# Residue replacements in a minibinder against Hsp20

The target was the heat shock protein Hsp20 from Nitrososphaerota.

Target sequence: MTKDQKPQFKAREAEAKNWVYDLIKGDNQFVFVAEVPGPDDKIMVRLIDGILYVRGSGGFSKEVIIEGSNEMQISDFKYRNGVLTLKIN

Starting binder sequence: LNIAHMLIGDYTVKLRYDKNRGYIAKVLLEDGSEREFTVSFYDYGPVPIKGVSEEEKKKINEVIKEAIKENEEFEKEIEELEKEKENQ

Predicted structure:
């Protein structure tokens, strides 16, 4: 029995598609910038235990591990022209 | 606190769950103000909203229902992933 398998991203990883994002580490903060499909105007983000969950239009579903963010919160959320910008601190 | 940050239509919503109050939604309204709504565990019906047009009341109620739906679908997704991890 393998408890060490990585199941949570398995289906998304199998699509062999790379999502491009920028993560900018600052003094006790992160700025996250990524293209997220719109424009049906439905986006959800959650930061849980150092994992940023991003859900967007058309079934868009991505997860990003942000080391050092375990006790932080999303403090700013912007979406313009298909670009999501978050501040995490 | 685990806060879901959402954009639904023209509305920005911060959704959290309180064990004693149910869902609490902060919605950025069309006039630029942010207003907090509490949604009972026992009744997900229309949220009482004062000081806005009837048209905006309908939009806000739909947005809050959609926000809760999206959050619950996310929670179920995470639970299913955790079950698969344990079963492997």

All structures and effects described here were computed, and none was measured.

## p.Phe41His/p.Phe74Trp

Predicted affinity fell with p.Phe41His/p.Phe74Trp. In the binder's second helix, Phe74 had lain against target Met44, Arg46, Ile48, Tyr53 and Arg55; tryptophan exchanged Ile48 for Val45. Binder Gly9 lost its backbone hydrogen bond to target Asp41, suggesting that the larger ring shifted the fit. Position 41, in the first helix, made no stable contact but may have contributed. The starting design remained the reference.

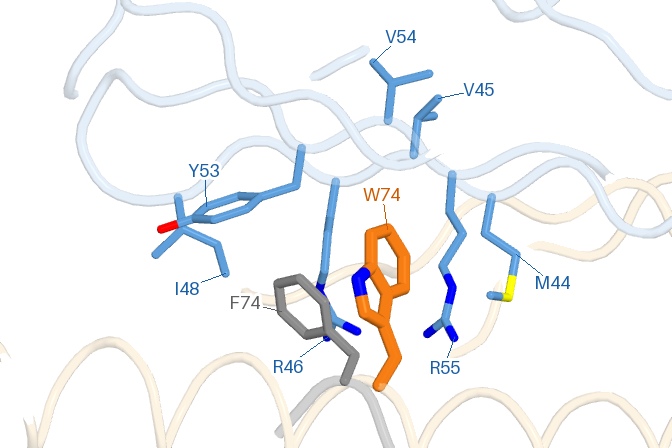
Position 74 in p.Phe74Trp (old side chain gray, new orange), with target residues including Met44, Arg46 and Tyr53 in blue. Dashes in these pictures mark polar contacts in a single prediction; a bond that most other predictions lack is treated as absent in the text.

## p.Glu30Lys/p.Thr38Ile

The mutant p.Glu30Lys/p.Thr38Ile showed a large predicted loss. Neither binder loop position engaged the target before or after replacement, so the contacts offered no explanation.

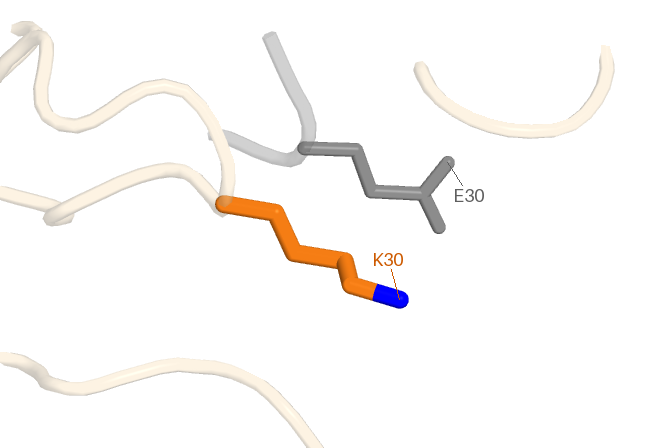
The p.Glu30Lys site, with no target residue near enough to draw.

## p.Ala4Thr/p.Glu82Ile

Predicted affinity rose with p.Ala4Thr/p.Glu82Ile, which became the reference. On the binder's first strand, Ala4 had touched target Met44 and Arg46, whereas threonine kept only Arg46. In the second helix, Ile82 grazed target Tyr53 where glutamate had made no lasting contact. Binder Phe74 traded target Ile48 for Val45, and binder Ile78 picked up Ile48. This nonpolar repacking may have outweighed a lost hydrogen bond between binder Asn71 and target Arg46.

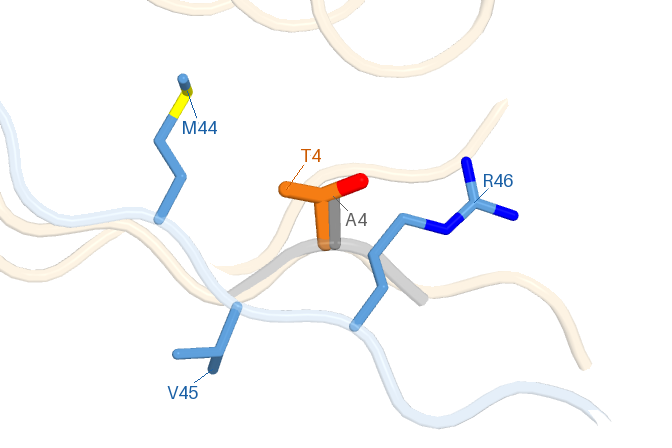
The p.Ala4Thr replacement beside target Met44, Val45 and Arg46.

## p.Phe41Asp/p.Glu70Tyr/p.Leu81Ala

The combination p.Phe41Asp/p.Glu70Tyr/p.Leu81Ala was computed to be favorable and became the new reference. In the second helix, Tyr70 rested on target Lys42 and Met44 as glutamate had, its ring perhaps covering their long side chains better. Ala81 only brushed target Tyr53 and Glu63, against which leucine had packed, and binder position 41 stayed out of contact. Binder Leu7 gained target Pro39, while binder Glu66 lost its salt bridge to target Lys42. No single replacement could be credited.

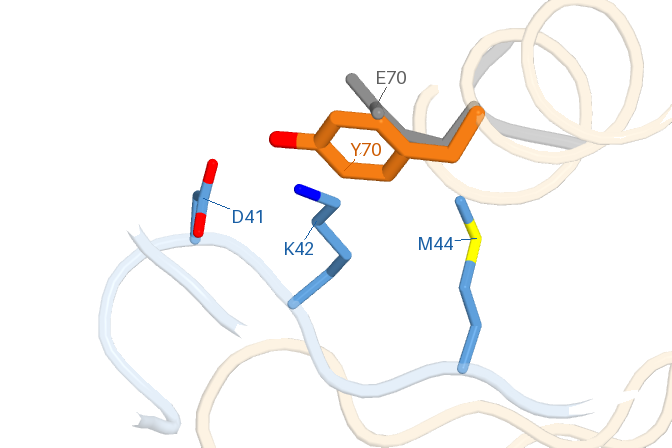
The p.Glu70Tyr replacement with target Asp41, Lys42 and Met44.

## p.Leu1Phe/p.Met6Ser

With p.Leu1Phe/p.Met6Ser, predicted affinity fell sharply. At the binder's N-terminus, leucine had grazed target Gln73, whereas phenylalanine lay against target Arg46. On the first strand, serine lost the contact that Met6 had made with target Met44. A small polar side chain was probably a poor substitute on this nonpolar surface.

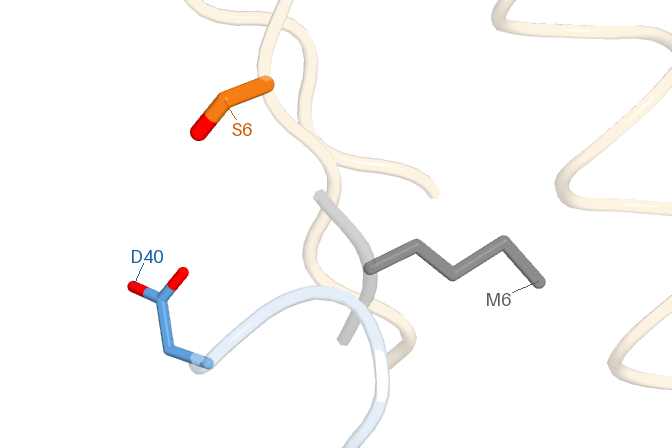
The p.Met6Ser replacement near target Asp40, with the old binder laid onto the new pose.

## p.Ile8Asn/p.Thr12Leu/p.Lys85Phe

The mutant p.Ile8Asn/p.Thr12Leu/p.Lys85Phe ranked far worse and could not be placed reliably on the target. In the reference, first-strand Ile8 had skimmed target Asp41 and Lys42, second-strand Thr12 had met target Phe77, and helical Lys85 had formed a salt bridge with target Glu63. Phenylalanine could not supply that charge, although the strand replacements may also have mattered.

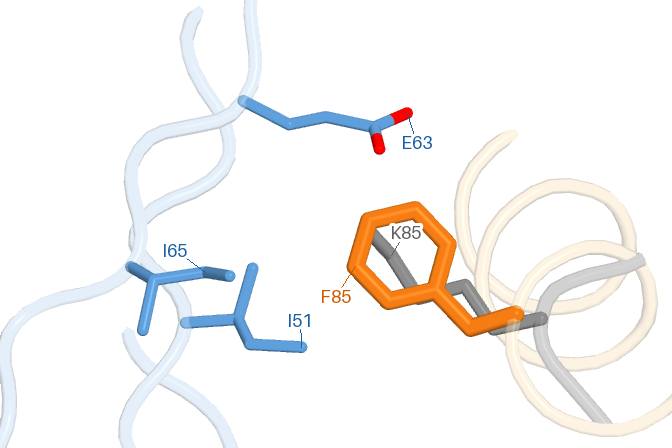
The p.Lys85Phe replacement near target Ile51, Glu63 and Ile65, overlaid on the earlier pose.

## p.Thr4Val/p.Lys59Arg/p.Lys85Arg

The set p.Thr4Val/p.Lys59Arg/p.Lys85Arg was predicted to be neutral, and the reference was kept. Valine, similar in shape to threonine, preserved the strand's contact with target Arg46. In the second helix, position 59 remained out of contact, while Arg85 retained the salt bridge to target Glu63 and added a hydrogen bond to target Tyr53. Conserving shape and charge apparently sufficed.

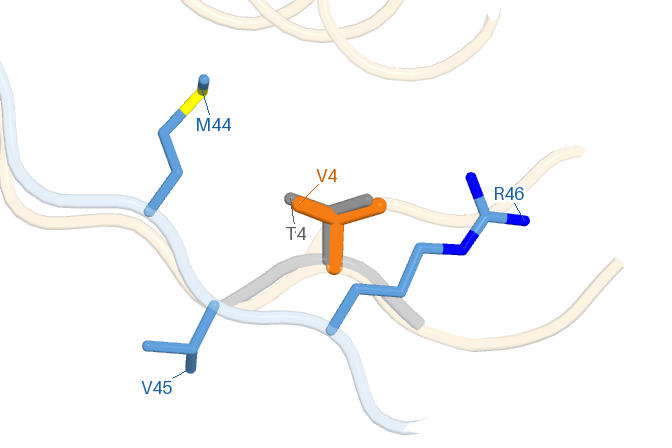
The p.Thr4Val replacement alongside target Met44, Val45 and Arg46.

## p.Leu1Gln/p.Glu77Arg

A large predicted loss accompanied p.Leu1Gln/p.Glu77Arg. The binder's terminal residue stayed in marginal contact with target Gln73. In the second helix, however, the salt bridge from Glu77 to target Arg55 gave way to neighboring positive charges, making repulsion the likely cause. Binder Leu7 also lost target Pro39.

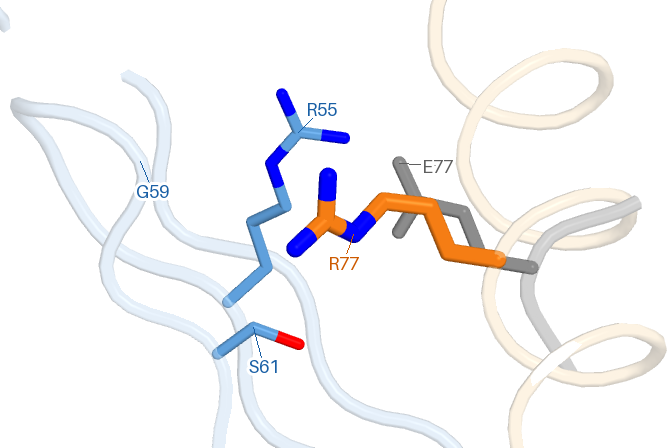
The p.Glu77Arg replacement with target Arg55, Gly59 and Ser61.

## p.Leu1Phe/p.Phe74Pro/p.Glu75Gln

The mutant p.Leu1Phe/p.Phe74Pro/p.Glu75Gln was computed to be strongly unfavorable, with no dependable binding pose. Proline removed the ring that had covered target Met44, Val45, Arg46, Tyr53 and Arg55, and probably distorted the second helix. Glutamine removed the charge that had paired binder Glu75 with target Arg46. Binder Leu1 had been only peripheral.

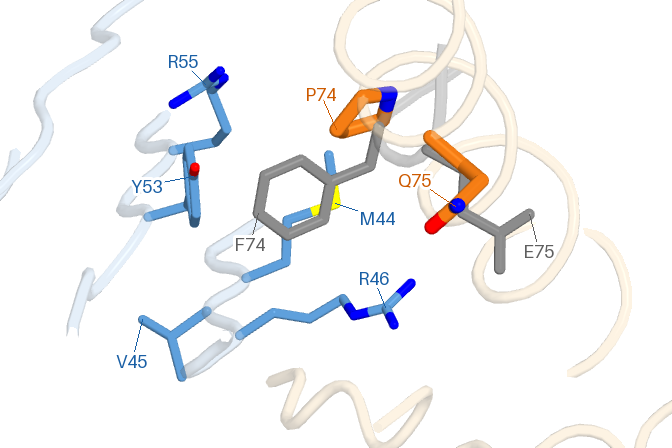
The p.Phe74Pro/p.Glu75Gln replacements near target Met44, Arg46 and Tyr53, overlaid on the earlier pose.

## p.His5Asn/p.Pro48Val/p.Tyr70Glu

Predicted affinity fell with p.His5Asn/p.Pro48Val/p.Tyr70Glu. On the first strand, Asn5 kept the backbone hydrogen bond to target Val45 and the contact with target Phe77, but lost histidine's packing against target Val45 and Ile74. Binder loop position 48 made no stable contact in either form. Helical Glu70 and Glu66 both formed salt bridges with target Lys42, which apparently did not offset the reduced packing, including that of binder Leu7 on target Pro39.

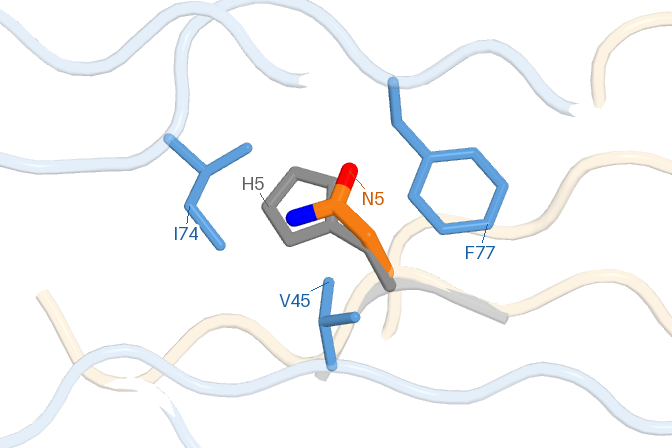
The p.His5Asn replacement with target Val45, Ile74 and Phe77.

## p.Asn2Ser/p.Glu75Arg/p.Glu77Arg

The combination p.Asn2Ser/p.Glu75Arg/p.Glu77Arg ranked far worse, and its position on the target was uncertain. Asn2, in the binder's terminal loop, had only grazed target Arg46. The helical glutamates had paired with target Arg46 and Arg55, so reversing both charges probably turned attraction into repulsion.

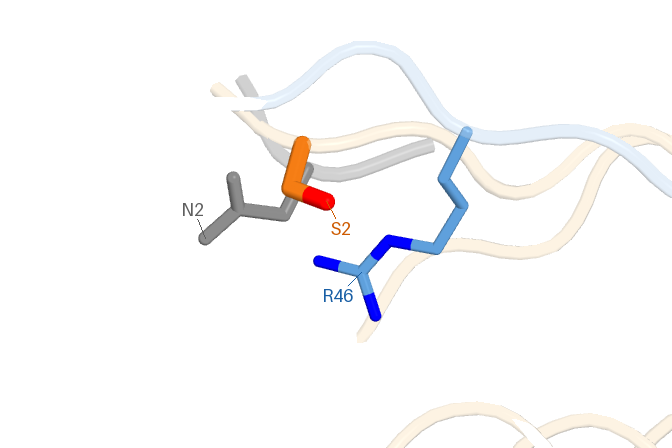
The p.Asn2Ser replacement near target Arg46, overlaid on the earlier pose.

## p.Thr4Val/p.Leu7Glu/p.Phe74Trp

For p.Thr4Val/p.Leu7Glu/p.Phe74Trp, the predicted loss was large and no reliable pose emerged. First-strand Leu7 had nestled among target Pro39, Ile43, Phe77 and Tyr79, with a backbone hydrogen bond to Ile43. Burying a carboxylate there would be costly. Binder Val4 and Trp74 had each appeared in mutants that retained an interface, making Glu7 the main suspect.

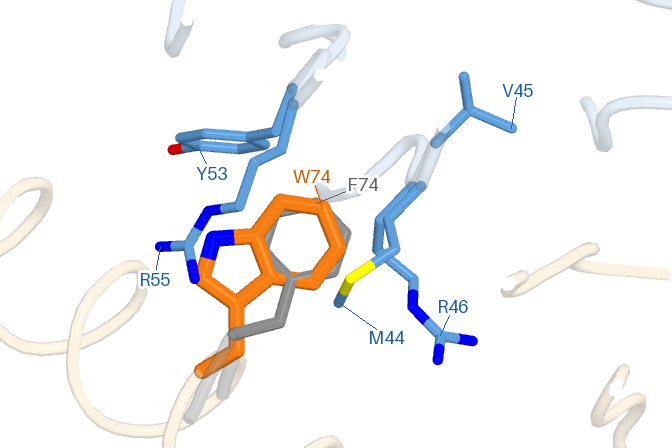
The p.Phe74Trp replacement with target Met44, Val45, Arg46, Tyr53 and Arg55.

## p.Glu75Tyr/p.Lys85Gln

The pair p.Glu75Tyr/p.Lys85Gln was predicted to be strongly deleterious. Both replacements removed salt bridges from the second helix: Tyr75 merely brushed target Arg46, and Gln85 no longer held target Glu63. Binder Thr4 and Ile78 also lost target Arg46, and binder Leu7 lost target Pro39, suggesting that the charge pairs had helped seat the wider interface.

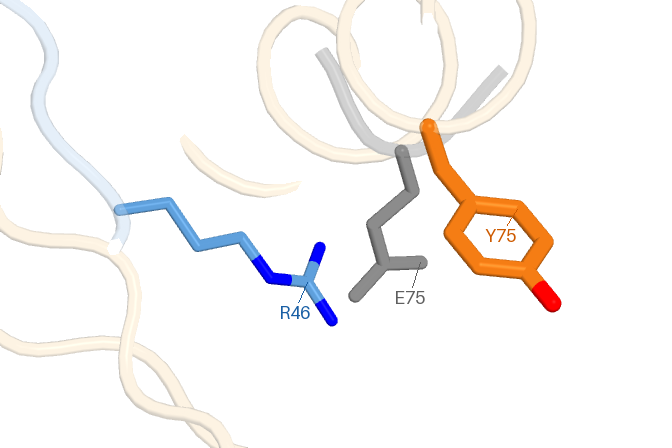
The p.Glu75Tyr replacement beside target Arg46.

## p.Phe74Leu/p.Glu75Lys/p.Lys85Leu

Predicted affinity fell steeply with p.Phe74Leu/p.Glu75Lys/p.Lys85Leu, which could not be positioned with confidence. Along the second helix, Leu74 offered less surface than the aromatic ring, Lys75 put a positive charge where target Arg46 had found an acidic partner, and Leu85 could not pair with target Glu63. Each could have contributed.

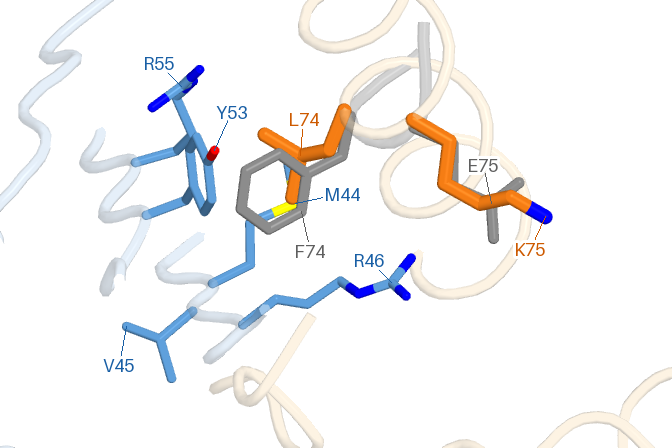
The p.Phe74Leu/p.Glu75Lys replacements near target Met44, Arg46 and Tyr53, overlaid on the earlier pose.

## p.Asn2Tyr/p.Ala81Met

The mutant p.Asn2Tyr/p.Ala81Met was computed to be unfavorable. In the terminal loop, Tyr2 lost asparagine's slight contact with target Arg46. Helical Met81 pressed more fully than alanine against target Tyr53 and Glu63, but binder Ile78 lost target Arg46. The added bulk may have nudged the helix out of place.

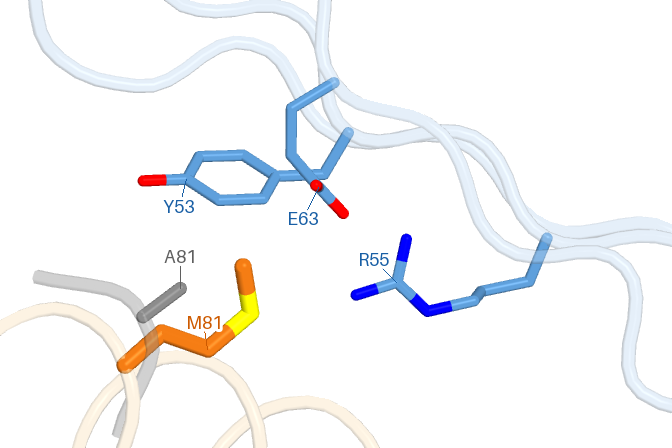
The p.Ala81Met replacement with target Tyr53, Arg55 and Glu63.

## p.Leu7Lys/p.Ile78Ala/p.Lys85Leu

A large predicted loss followed p.Leu7Lys/p.Ile78Ala/p.Lys85Leu, and the pose was unresolved. Lysine introduced charge where the first strand had met a nonpolar target patch. In the second helix, alanine shortened the side chain that had contacted target Arg46, Ile48 and Tyr53, and leucine removed the partner of target Glu63. Both strand and helix contacts were probably compromised.

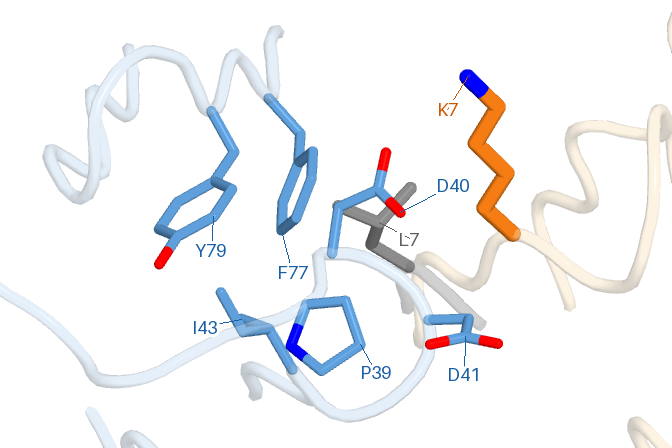
The p.Leu7Lys replacement with target residues including Pro39, Ile43, Phe77 and Tyr79.

## p.His5Phe/p.Gly9Leu

The mutant p.His5Phe/p.Gly9Leu ranked far worse and yielded no trustworthy pose. First-strand His5 had fitted against target Val45, Ile74 and Phe77, while Gly9, in the following loop, had grazed target Pro39. Phenylalanine may have crowded its site, or leucine may have hindered a turn that needed glycine's flexibility.

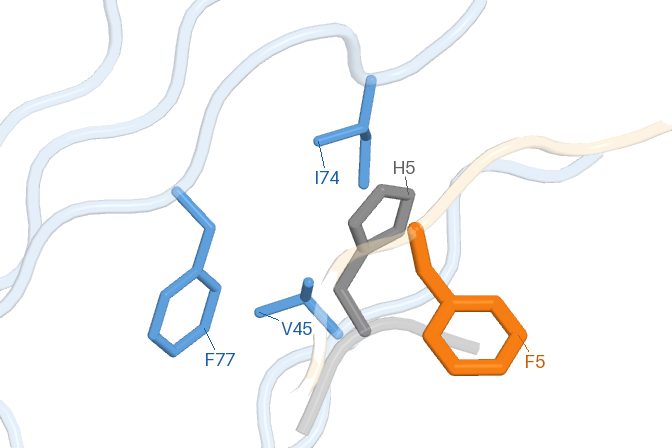
The p.His5Phe replacement with target Val45, Ile74 and Phe77.

## Final design and target preferences

The best design carried p.Ala4Thr/p.Phe41Asp/p.Glu70Tyr/p.Leu81Ala/p.Glu82Ile. It ranked far better than the start, and its interface was predicted with confidence.

Final binder sequence: LNITHMLIGDYTVKLRYDKNRGYIAKVLLEDGSEREFTVSDYDYGPVPIKGVSEEEKKKINEVIKEAIKYNEEFEKEIEEAIKEKENQ

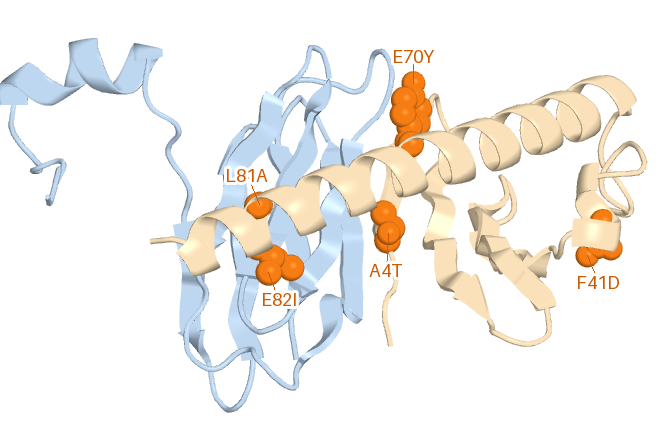
The final complex, with the target pale blue, the binder pale orange and side chains differing from the start as orange spheres.

The predictions favored a binder strand hydrogen-bonded to the backbone of target Ile43 and Val45. Binder His5, Met6 and Leu7 covered the surrounding nonpolar surface, supported by Thr12 against target Phe77, and position 4 accepted threonine or valine.

On the second helix, they favored Phe74 and Ile78 over the target surface around Arg46 and Tyr53, with Tyr70 against target Lys42 and Met44 and a small residue at binder position 81. Preferred charges complemented the target: binder Glu75 for Arg46, Glu77 for Arg55, and Lys85 or Arg85 for Glu63.

Because replacements were always combined, individual preferences remained inferences. The predictions argued against charge at binder position 7, a small polar residue at 6, replacement of His5 or Phe74, and neutralizing or reversing the helix's salt-bridging residues.